# Fitting a minibinder to a polar face of an NTF2 family protein

A surface rich in glutamate, lysine, glutamine and serine is a difficult place to bind. Such groups are comfortable in water, so a binder must replace their hydrogen bonds while covering the few nonpolar side chains among them. That was the problem posed by this largely helical site on a nuclear transport factor 2 family protein from Bacteroidota.

Target sequence: MTKTEIAKAFSNGEFELTFQYLADNVLWTVVGENYFDCKKAVMNNCEQVSSYFKSVTTNFKMTNMIADNNLVAVCGTAEFIRDDKKANFVSACDVYEFNGNNKLQTITSYCIQEKNRISE

Starting binder, 76 residues: GEELRRRLRSLHRKAQAYMNAYLKLADENDSDNFTPEQEREASSLLKQVAKYRDALYALARENGIFDPDELKRLVQ

Folding the sequences together gives this model.
């Protein structure tokens, strides 16, 4: 997989296919919330997040992607729907830094929940 | 019921078995420098993890289990 393919897959919650591209000492920071230090911690959080995403209707939409050398930024939105009603809406930017072995060294996620943005 | 829990646990255990096989491959080798054959094996194992996790989540959703914490308790 290319750097942009890996970044898109991870941002879309298609995590398992990306695991072999995680550096052993990867750091995933969800800014202002938590961080996950090492590959095992990142993979464990991916499982928890997937459990949520797959339990509801989830609509991911990528709005922008910027790639320059070893950096990829993926901007988008995630809409979560239960019982035909919007349960949550998140605007996100994920920044991916690759090391010299084409492995994810850092993942930085900026996530903003819009509780008052509800659509039918 | 007990039959649903058994099915959920079965899918979870299959996904875990493939995840453990991937982790063993990564631990026993230099995962930063996999050979092309090791990369193909890793991809195959991780596709199976995704397959069984997706099946687990689909079965849970079909049976009204929407809470990730409830699902986690049921499979443990």
């Amino acid at each position: 997989m290319t750097k942009t393919e890996i970044a898109k897959a991870f941002s879309n919650g298609e995590f398992e296919l990306t695991f072999q591209y995680l550096a052993d000492n990867v750091l995933w920071t969800v800014v202002g919330e938590n961080y996950f230090d090492c590959k095992k911690a990142v993979m464990n959080n991916c499982e928890q997040v997937s459990s949520y995403f797959k339990s509801v209707t989830t609509n991911f939409k990528m709005t922008n992607m910027i790639a320059d050398n070893n950096l990829v930024a993926v901007c988008g939105t995630a809409e979560f729907i239960r019982d035909d009603k919007k349960a949550n809406f998140v605007s996100a930017c994920d920044v991916y830094e690759f090391n010299g072995n084409n492995k994810l060294q850092t993942i930085t996620s900026y996530c903003i929940q819009e509780k008052n943005r509800i659509s039918e | 019921g007990e039959e649903l829990r058994r099915r959920l646990r079965s899918l979870h255990r299959k996904a875990q078995a493939y995840m453990n096989a991937y982790l063993k491959l990564a631990d026993e080798n230099d995962s930063d420098n996999f050979t092309p054959e090791q990369e193909r094996e890793a991809s195959s194992l991780l596709k199976q993890v995704a397959k069984y996790r997706d099946a687990l989540y689909a079965l849970a959703r079909e049976n009204g289990i929407f809470d990730p914490d409830e699902l986690k308790r049921l499979v443990q």

All structures and outcomes here were computed from predicted interfaces, not measured. Each mutant was made from the best design so far, called the reference, and compared with it.

## 1. Y57R

The binder's Tyr57, on helix 2, rested against target Ser51 and Lys54. With arginine there, the design was predicted to bind more weakly. Arg57 paired with target Glu47, touched Ser50 and hydrogen-bonded to Ser51, but sat near the positive Lys54. Binder Arg53 lost its own salt bridge to Glu47, so the new ion pair probably just displaced an old one.

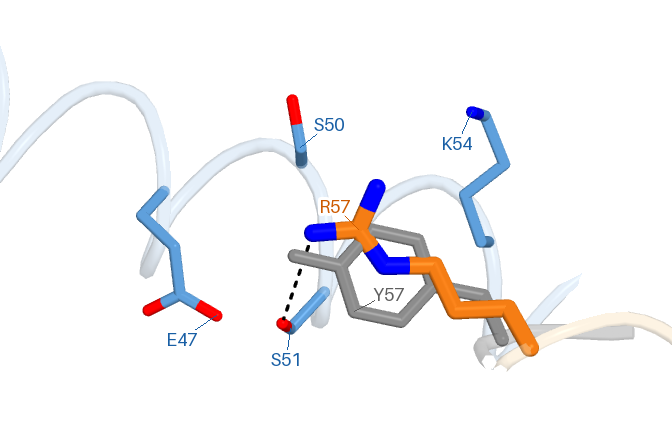
Y57R beside target Glu47, Ser50, Ser51 and Lys54, with the old side chain gray, the new one orange and the target blue. These views use one predicted model apiece and draw its polar contacts as dashes; the text goes by what most predictions agree on, which may be fewer bonds.

## 2. Y57S

Serine replaced the same ring that covered target Ser51 and Lys54. The modelled interface held about level. Ser57 kept only the Lys54 contact, suggesting that the ring was dispensable.

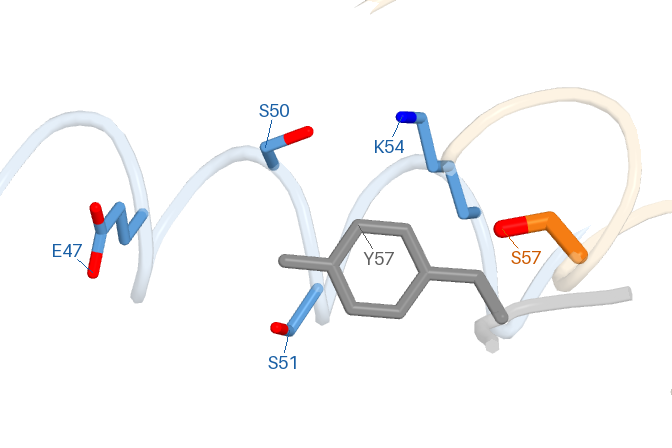
Y57S near target Glu47, Ser50, Ser51 and Lys54.

## 3. Y57V

Tyr57, the neighbor of target Ser51 and Lys54, next became valine. The calculation disfavored it. Val57 touched Lys54 as serine had, and binder Arg61 gained a hydrogen bond to the backbone of target Ser55. These contacts did not explain the loss, though β-branched valine often sits poorly in helices.

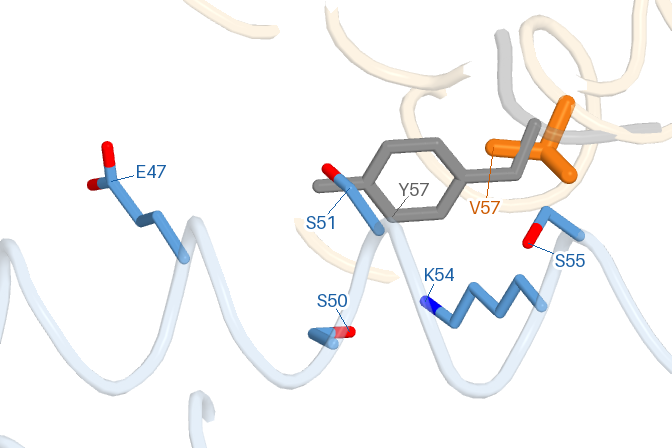
Y57V near target Glu47, Ser51, Lys54 and Ser55.

## 4. Y22T and S43A

On binder helix 1, Tyr22 lay against target Phe19, Gln20 and Lys39, hydrogen-bonding to the lysine. Ser43, on helix 2, only grazed Gln20. The double mutant was strongly disfavored, and no reliable binding arrangement emerged. Losing the well-connected tyrosine was the likelier cause, but the mutations were not separated.

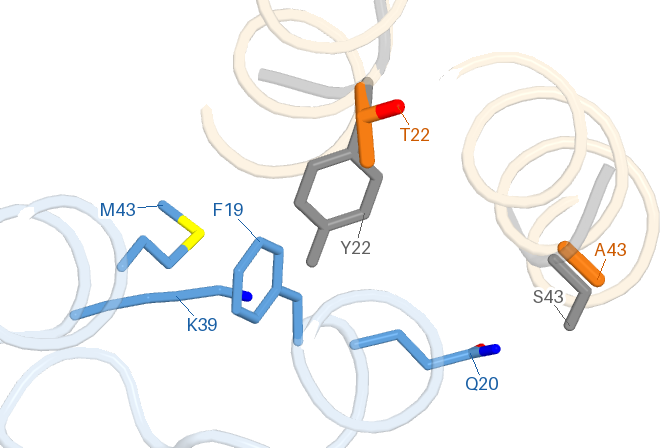
Y22T and S43A, overlaid on the earlier pose, with target Phe19, Gln20, Lys39 and Met43.

## 5. L46W

The binder's Leu46, on helix 2, nestled against target Phe19 and Gln20. Tryptophan made the modelled interface deteriorate sharply. The complex could not be modelled with confidence, perhaps because indole was too large for a space shaped around leucine.

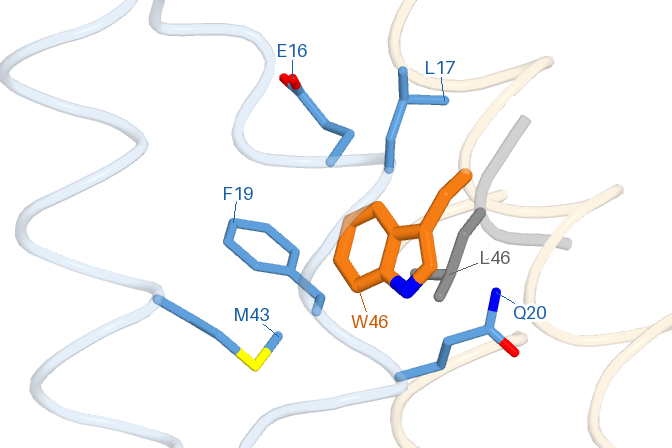
L46W with target Glu16, Leu17, Phe19, Gln20 and Met43.

## 6. A50Y and R61T

Both positions lay on binder helix 2, where Ala50 sat against target Glu16 and Arg61 brushed Lys54, Ser55 and Val56. Predicted binding became far weaker, with no trustworthy placement of the binder. Tyrosine may have crowded a close approach, although the arginine's removal could also have contributed.

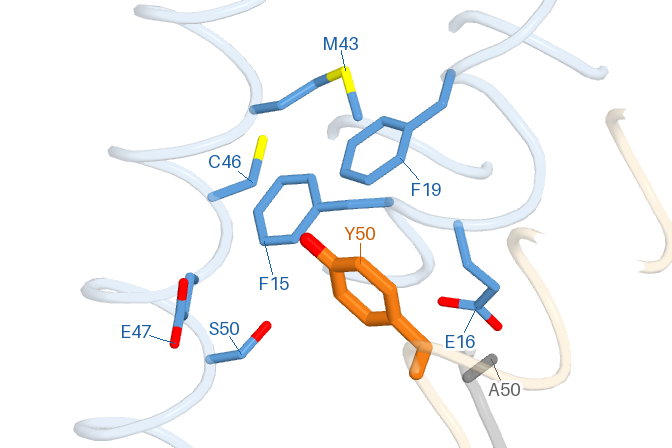
A50Y among target residues including Glu16, Phe19, Met43 and Glu47.

## 7. E39K

This mutation reversed the charge of binder Glu39, a helix 2 residue at the fringe of target Gln20. The calculation showed no clear preference. Lys39 stayed equally peripheral, which probably made its charge unimportant. Elsewhere, binder Asp32 gained a salt bridge to target Lys103 and binder Leu46 reached Glu16, while binder Ala42 left Gln20.

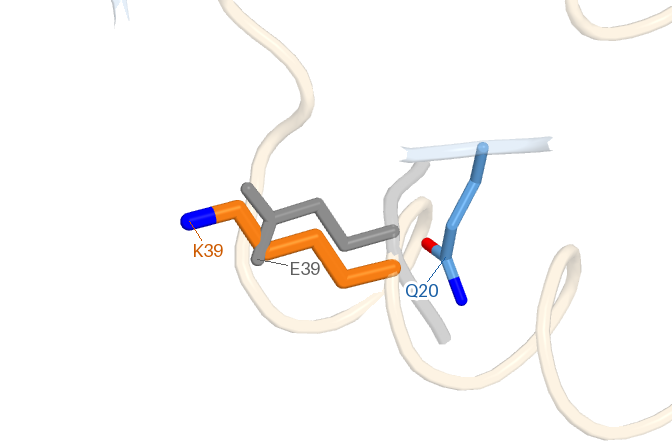
E39K beside target Gln20.

## 8. L46I

Binder Leu46, seated on target Phe19 and Gln20, was exchanged for its isomer. The mutant was predicted to bind much more weakly and had no dependable docked structure. Since isoleucine matches leucine in size and hydrophobicity, the position apparently demanded a particular shape.

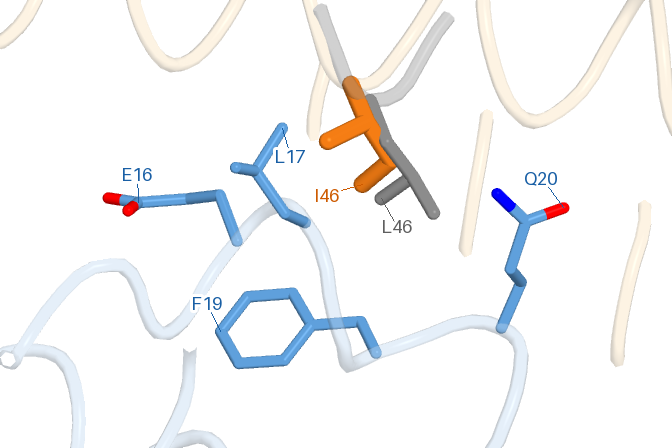
L46I with target Glu16, Leu17, Phe19 and Gln20.

## 9. S43H

The binder's Ser43 had only glancing contact with target Gln20. Histidine was predicted to bind more tightly, and this mutant became the reference. His43 reached target Leu17, binder Leu46 added contact with Glu16, and binder Arg61 hydrogen-bonded to the backbone of Val56. The larger side chain plausibly filled unused space at the interface edge.

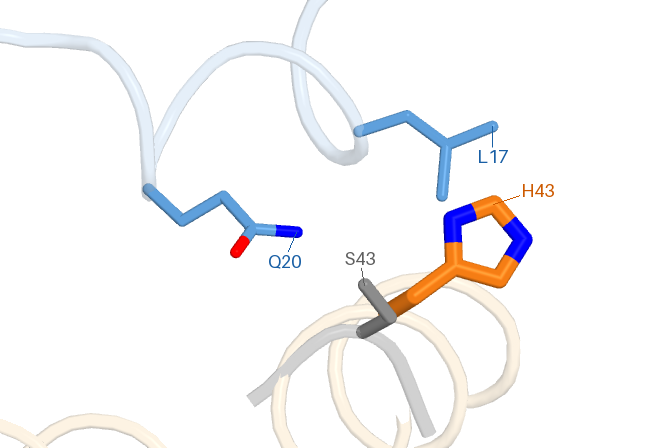
S43H with target Leu17 and Gln20.

## 10. A42W

One position earlier, binder Ala42 pressed against target Gln20. The calculation heavily disfavored tryptophan and found no convincing complex. Where a methyl group already met the target, there was probably no room for two fused rings.

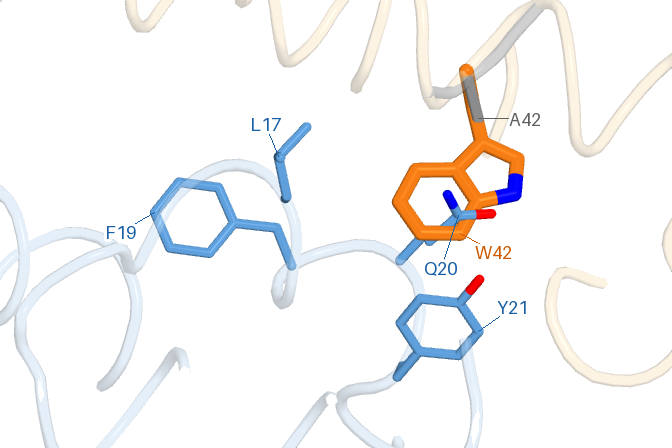
A42W, overlaid on the earlier pose, with target Leu17, Phe19, Gln20 and Tyr21.

## 11. A17S

Ala17, on binder helix 1, had no persistent contact with the target. Serine left predicted binding essentially unchanged. It made no steady contact either, so its hydroxyl presumably had nothing to offer the interface.

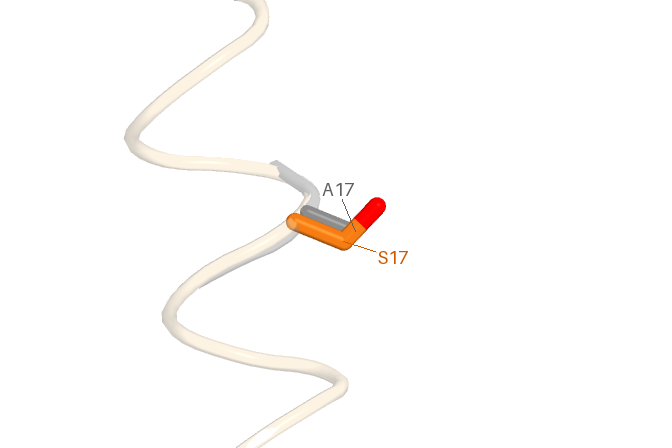
A17S, with no target residue close enough to draw.

## 12. R61E

In the reference, binder Arg61 lay on target Val56 and hydrogen-bonded to its backbone and to Thr57. With glutamate, the modelled interface deteriorated severely. Glu61 held no lasting contact, and binder Met19 lost touch with target Met43. A carboxylate is shorter and cannot donate hydrogen bonds, and it may have suited this part of the target poorly.

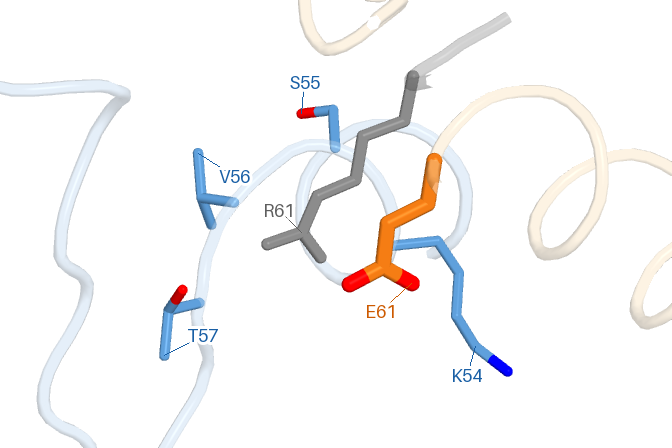
R61E near target Lys54, Ser55, Val56 and Thr57.

## 13. L71M

The binder's Leu71, on helix 3, just skimmed target Ser51. Methionine was neither favored nor disfavored. It made no consistent contact, as might be expected on the outskirts of the site.

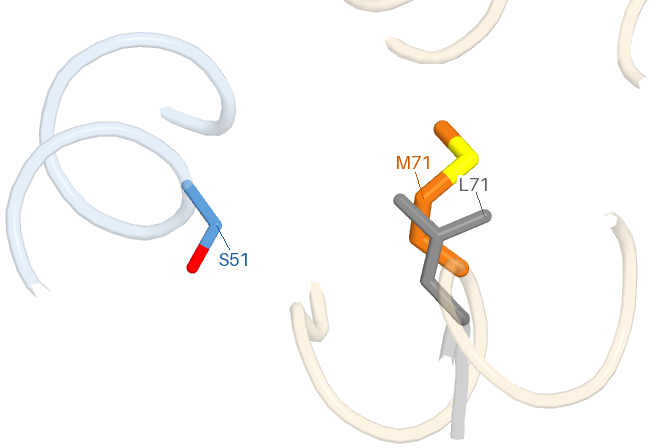
L71M near target Ser51.

## 14. E39R and Y57H

Binder Glu39 still grazed target Gln20, while Tyr57 now covered Ser50, Ser51 and Lys54 and hydrogen-bonded to the backbone of Glu47. Together, the mutations made little difference to predicted binding. Arg39 remained marginal, His57 touched only Lys54, and binder Asp32 paired with target Lys103. This echoed the tolerance of lysine at 39 and serine at 57, though opposing effects could have cancelled.

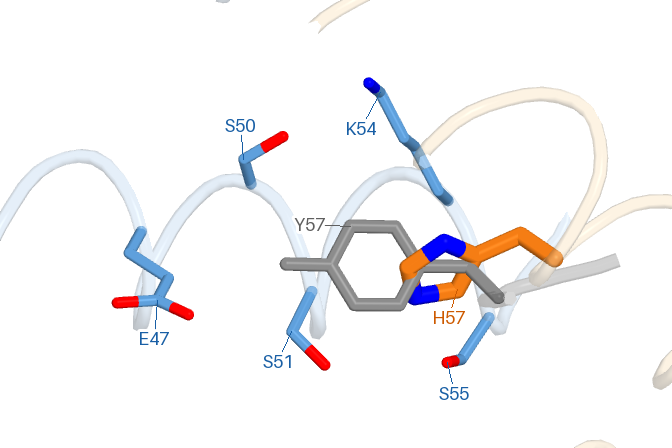
Y57H near target Glu47, Ser50, Ser51, Lys54 and Ser55.

## 15. E39D

Here binder Glu39, on the edge of target Gln20, lost one methylene but kept its charge. The modelled interface improved, and the mutation joined S43H in the reference.

Asp39 formed a hydrogen bond with Gln20 involving the backbone. Binder Tyr22 gained one to the backbone of target Phe19, binder Asn33 bonded to Asn101, and binder Asp27 paired with Lys40. The shorter residue probably let this end settle differently. Binder Arg61 lost its bonds to Val56 and Thr57, so those particular bonds were apparently not essential.

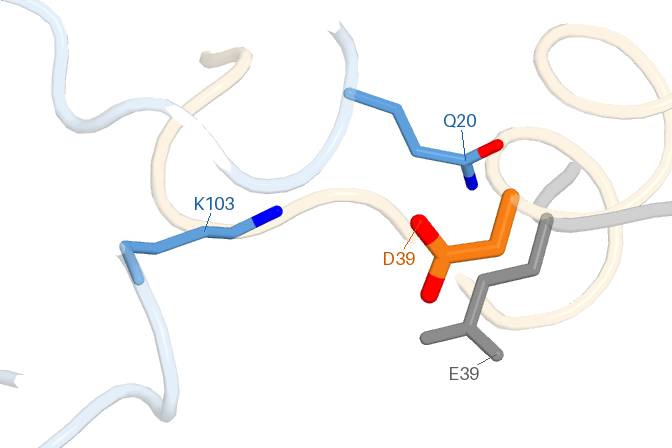
E39D with target Gln20 and Lys103.

## 16. Y22L and L23M

Binder Tyr22 now touched target Phe19, Gln20 and Lys39, with hydrogen bonds to Lys39 and the Phe19 backbone. The adjacent Leu23 scarcely reached target Met43. This pair was predicted to bind far more weakly, and its position on the target was uncertain. Leucine lacks both ring and hydroxyl, so suspicion again fell on losing Tyr22, although neither mutation was tested alone.

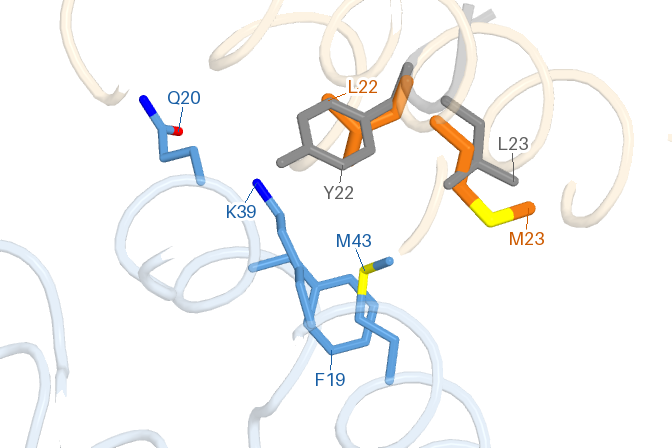
Y22L and L23M, overlaid on the earlier pose, with target Phe19, Gln20, Lys39 and Met43.

## 17. K47V and L71V

In the reference, binder Lys47 on helix 2 lightly touched target Leu17, and binder Leu71 brushed Ser55. The calculation favored the two valines, and both were carried forward. Val47 still only grazed Leu17, and Val71 made no steady contact. Binder Arg53 gained a hydrogen bond to the backbone of target Glu47, while binder His43 left Leu17. These shifts did not clearly explain the gain, and neither mutation could be credited alone.

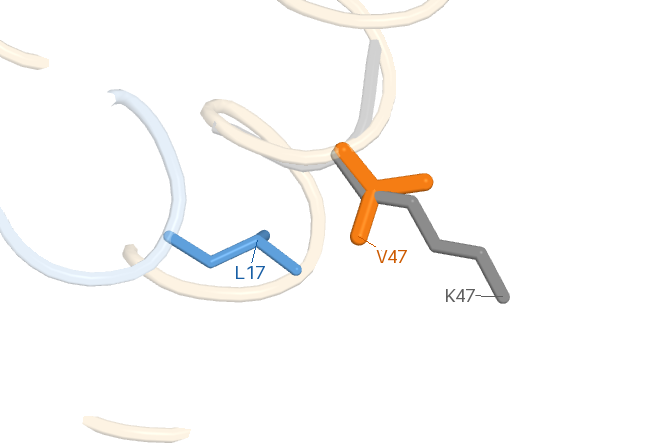
K47V beside target Leu17.

## 18. K72S

The binder's Lys72, on helix 3, made slight contact with target Gln48 and Ser51. Predicted binding stayed about the same with serine, so the reference was kept. Ser72 had no lasting contact, and binder Met19 slipped off target Met43. The lysine had probably contributed little.

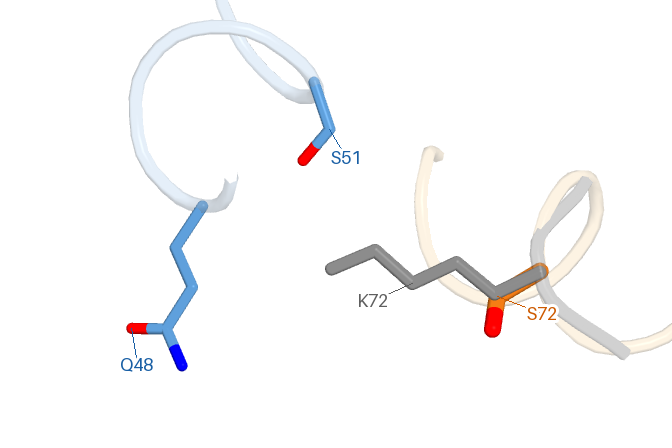
K72S near target Gln48 and Ser51.

## What this target wants

The best design was mutant 17, carrying E39D, S43H, K47V and L71V. It was predicted to bind far more tightly than the starting binder, with a confidently modelled interface.

Final sequence: GEELRRRLRSLHRKAQAYMNAYLKLADENDSDNFTPEQDREAHSLLVQVAKYRDALYALARENGIFDPDEVKRLVQ

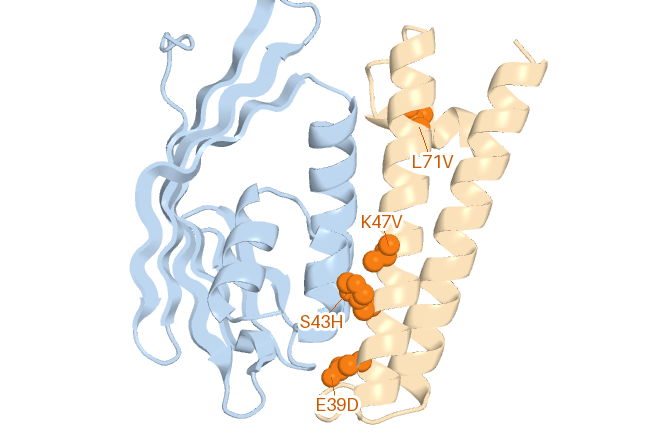
The final complex, with the target pale blue, the binder pale orange and the mutated side chains as orange spheres.

The predictions favored a closely fitted core around target Glu16, Phe19 and Gln20. On the binder, that meant leucine at 46, nonpolar Met19 against target Phe19 and Met43, and small Ala42. Small Ala50 and an aromatic, hydrogen-bonding Tyr22 also looked important, though that evidence came only from double mutants.

Polar contacts surrounded this core. Binder Arg53 paired with target Glu16 and Glu47, binder Asp54 with Lys54, and the binder loop at 31–33 hydrogen-bonded to Asp24, Asn101 and Lys103, although these binder residues were never mutated. Arginine at 61, with its long reach and hydrogen-bond donors, was much preferred to glutamate. The gains came at the rim, from short, acidic Asp39, the His43 ring and the valine pair at 47 and 71.

The calculations argued against tryptophan at 42, tryptophan or isoleucine at 46, a negative charge at 61, and arginine or valine at the otherwise tolerant position 57.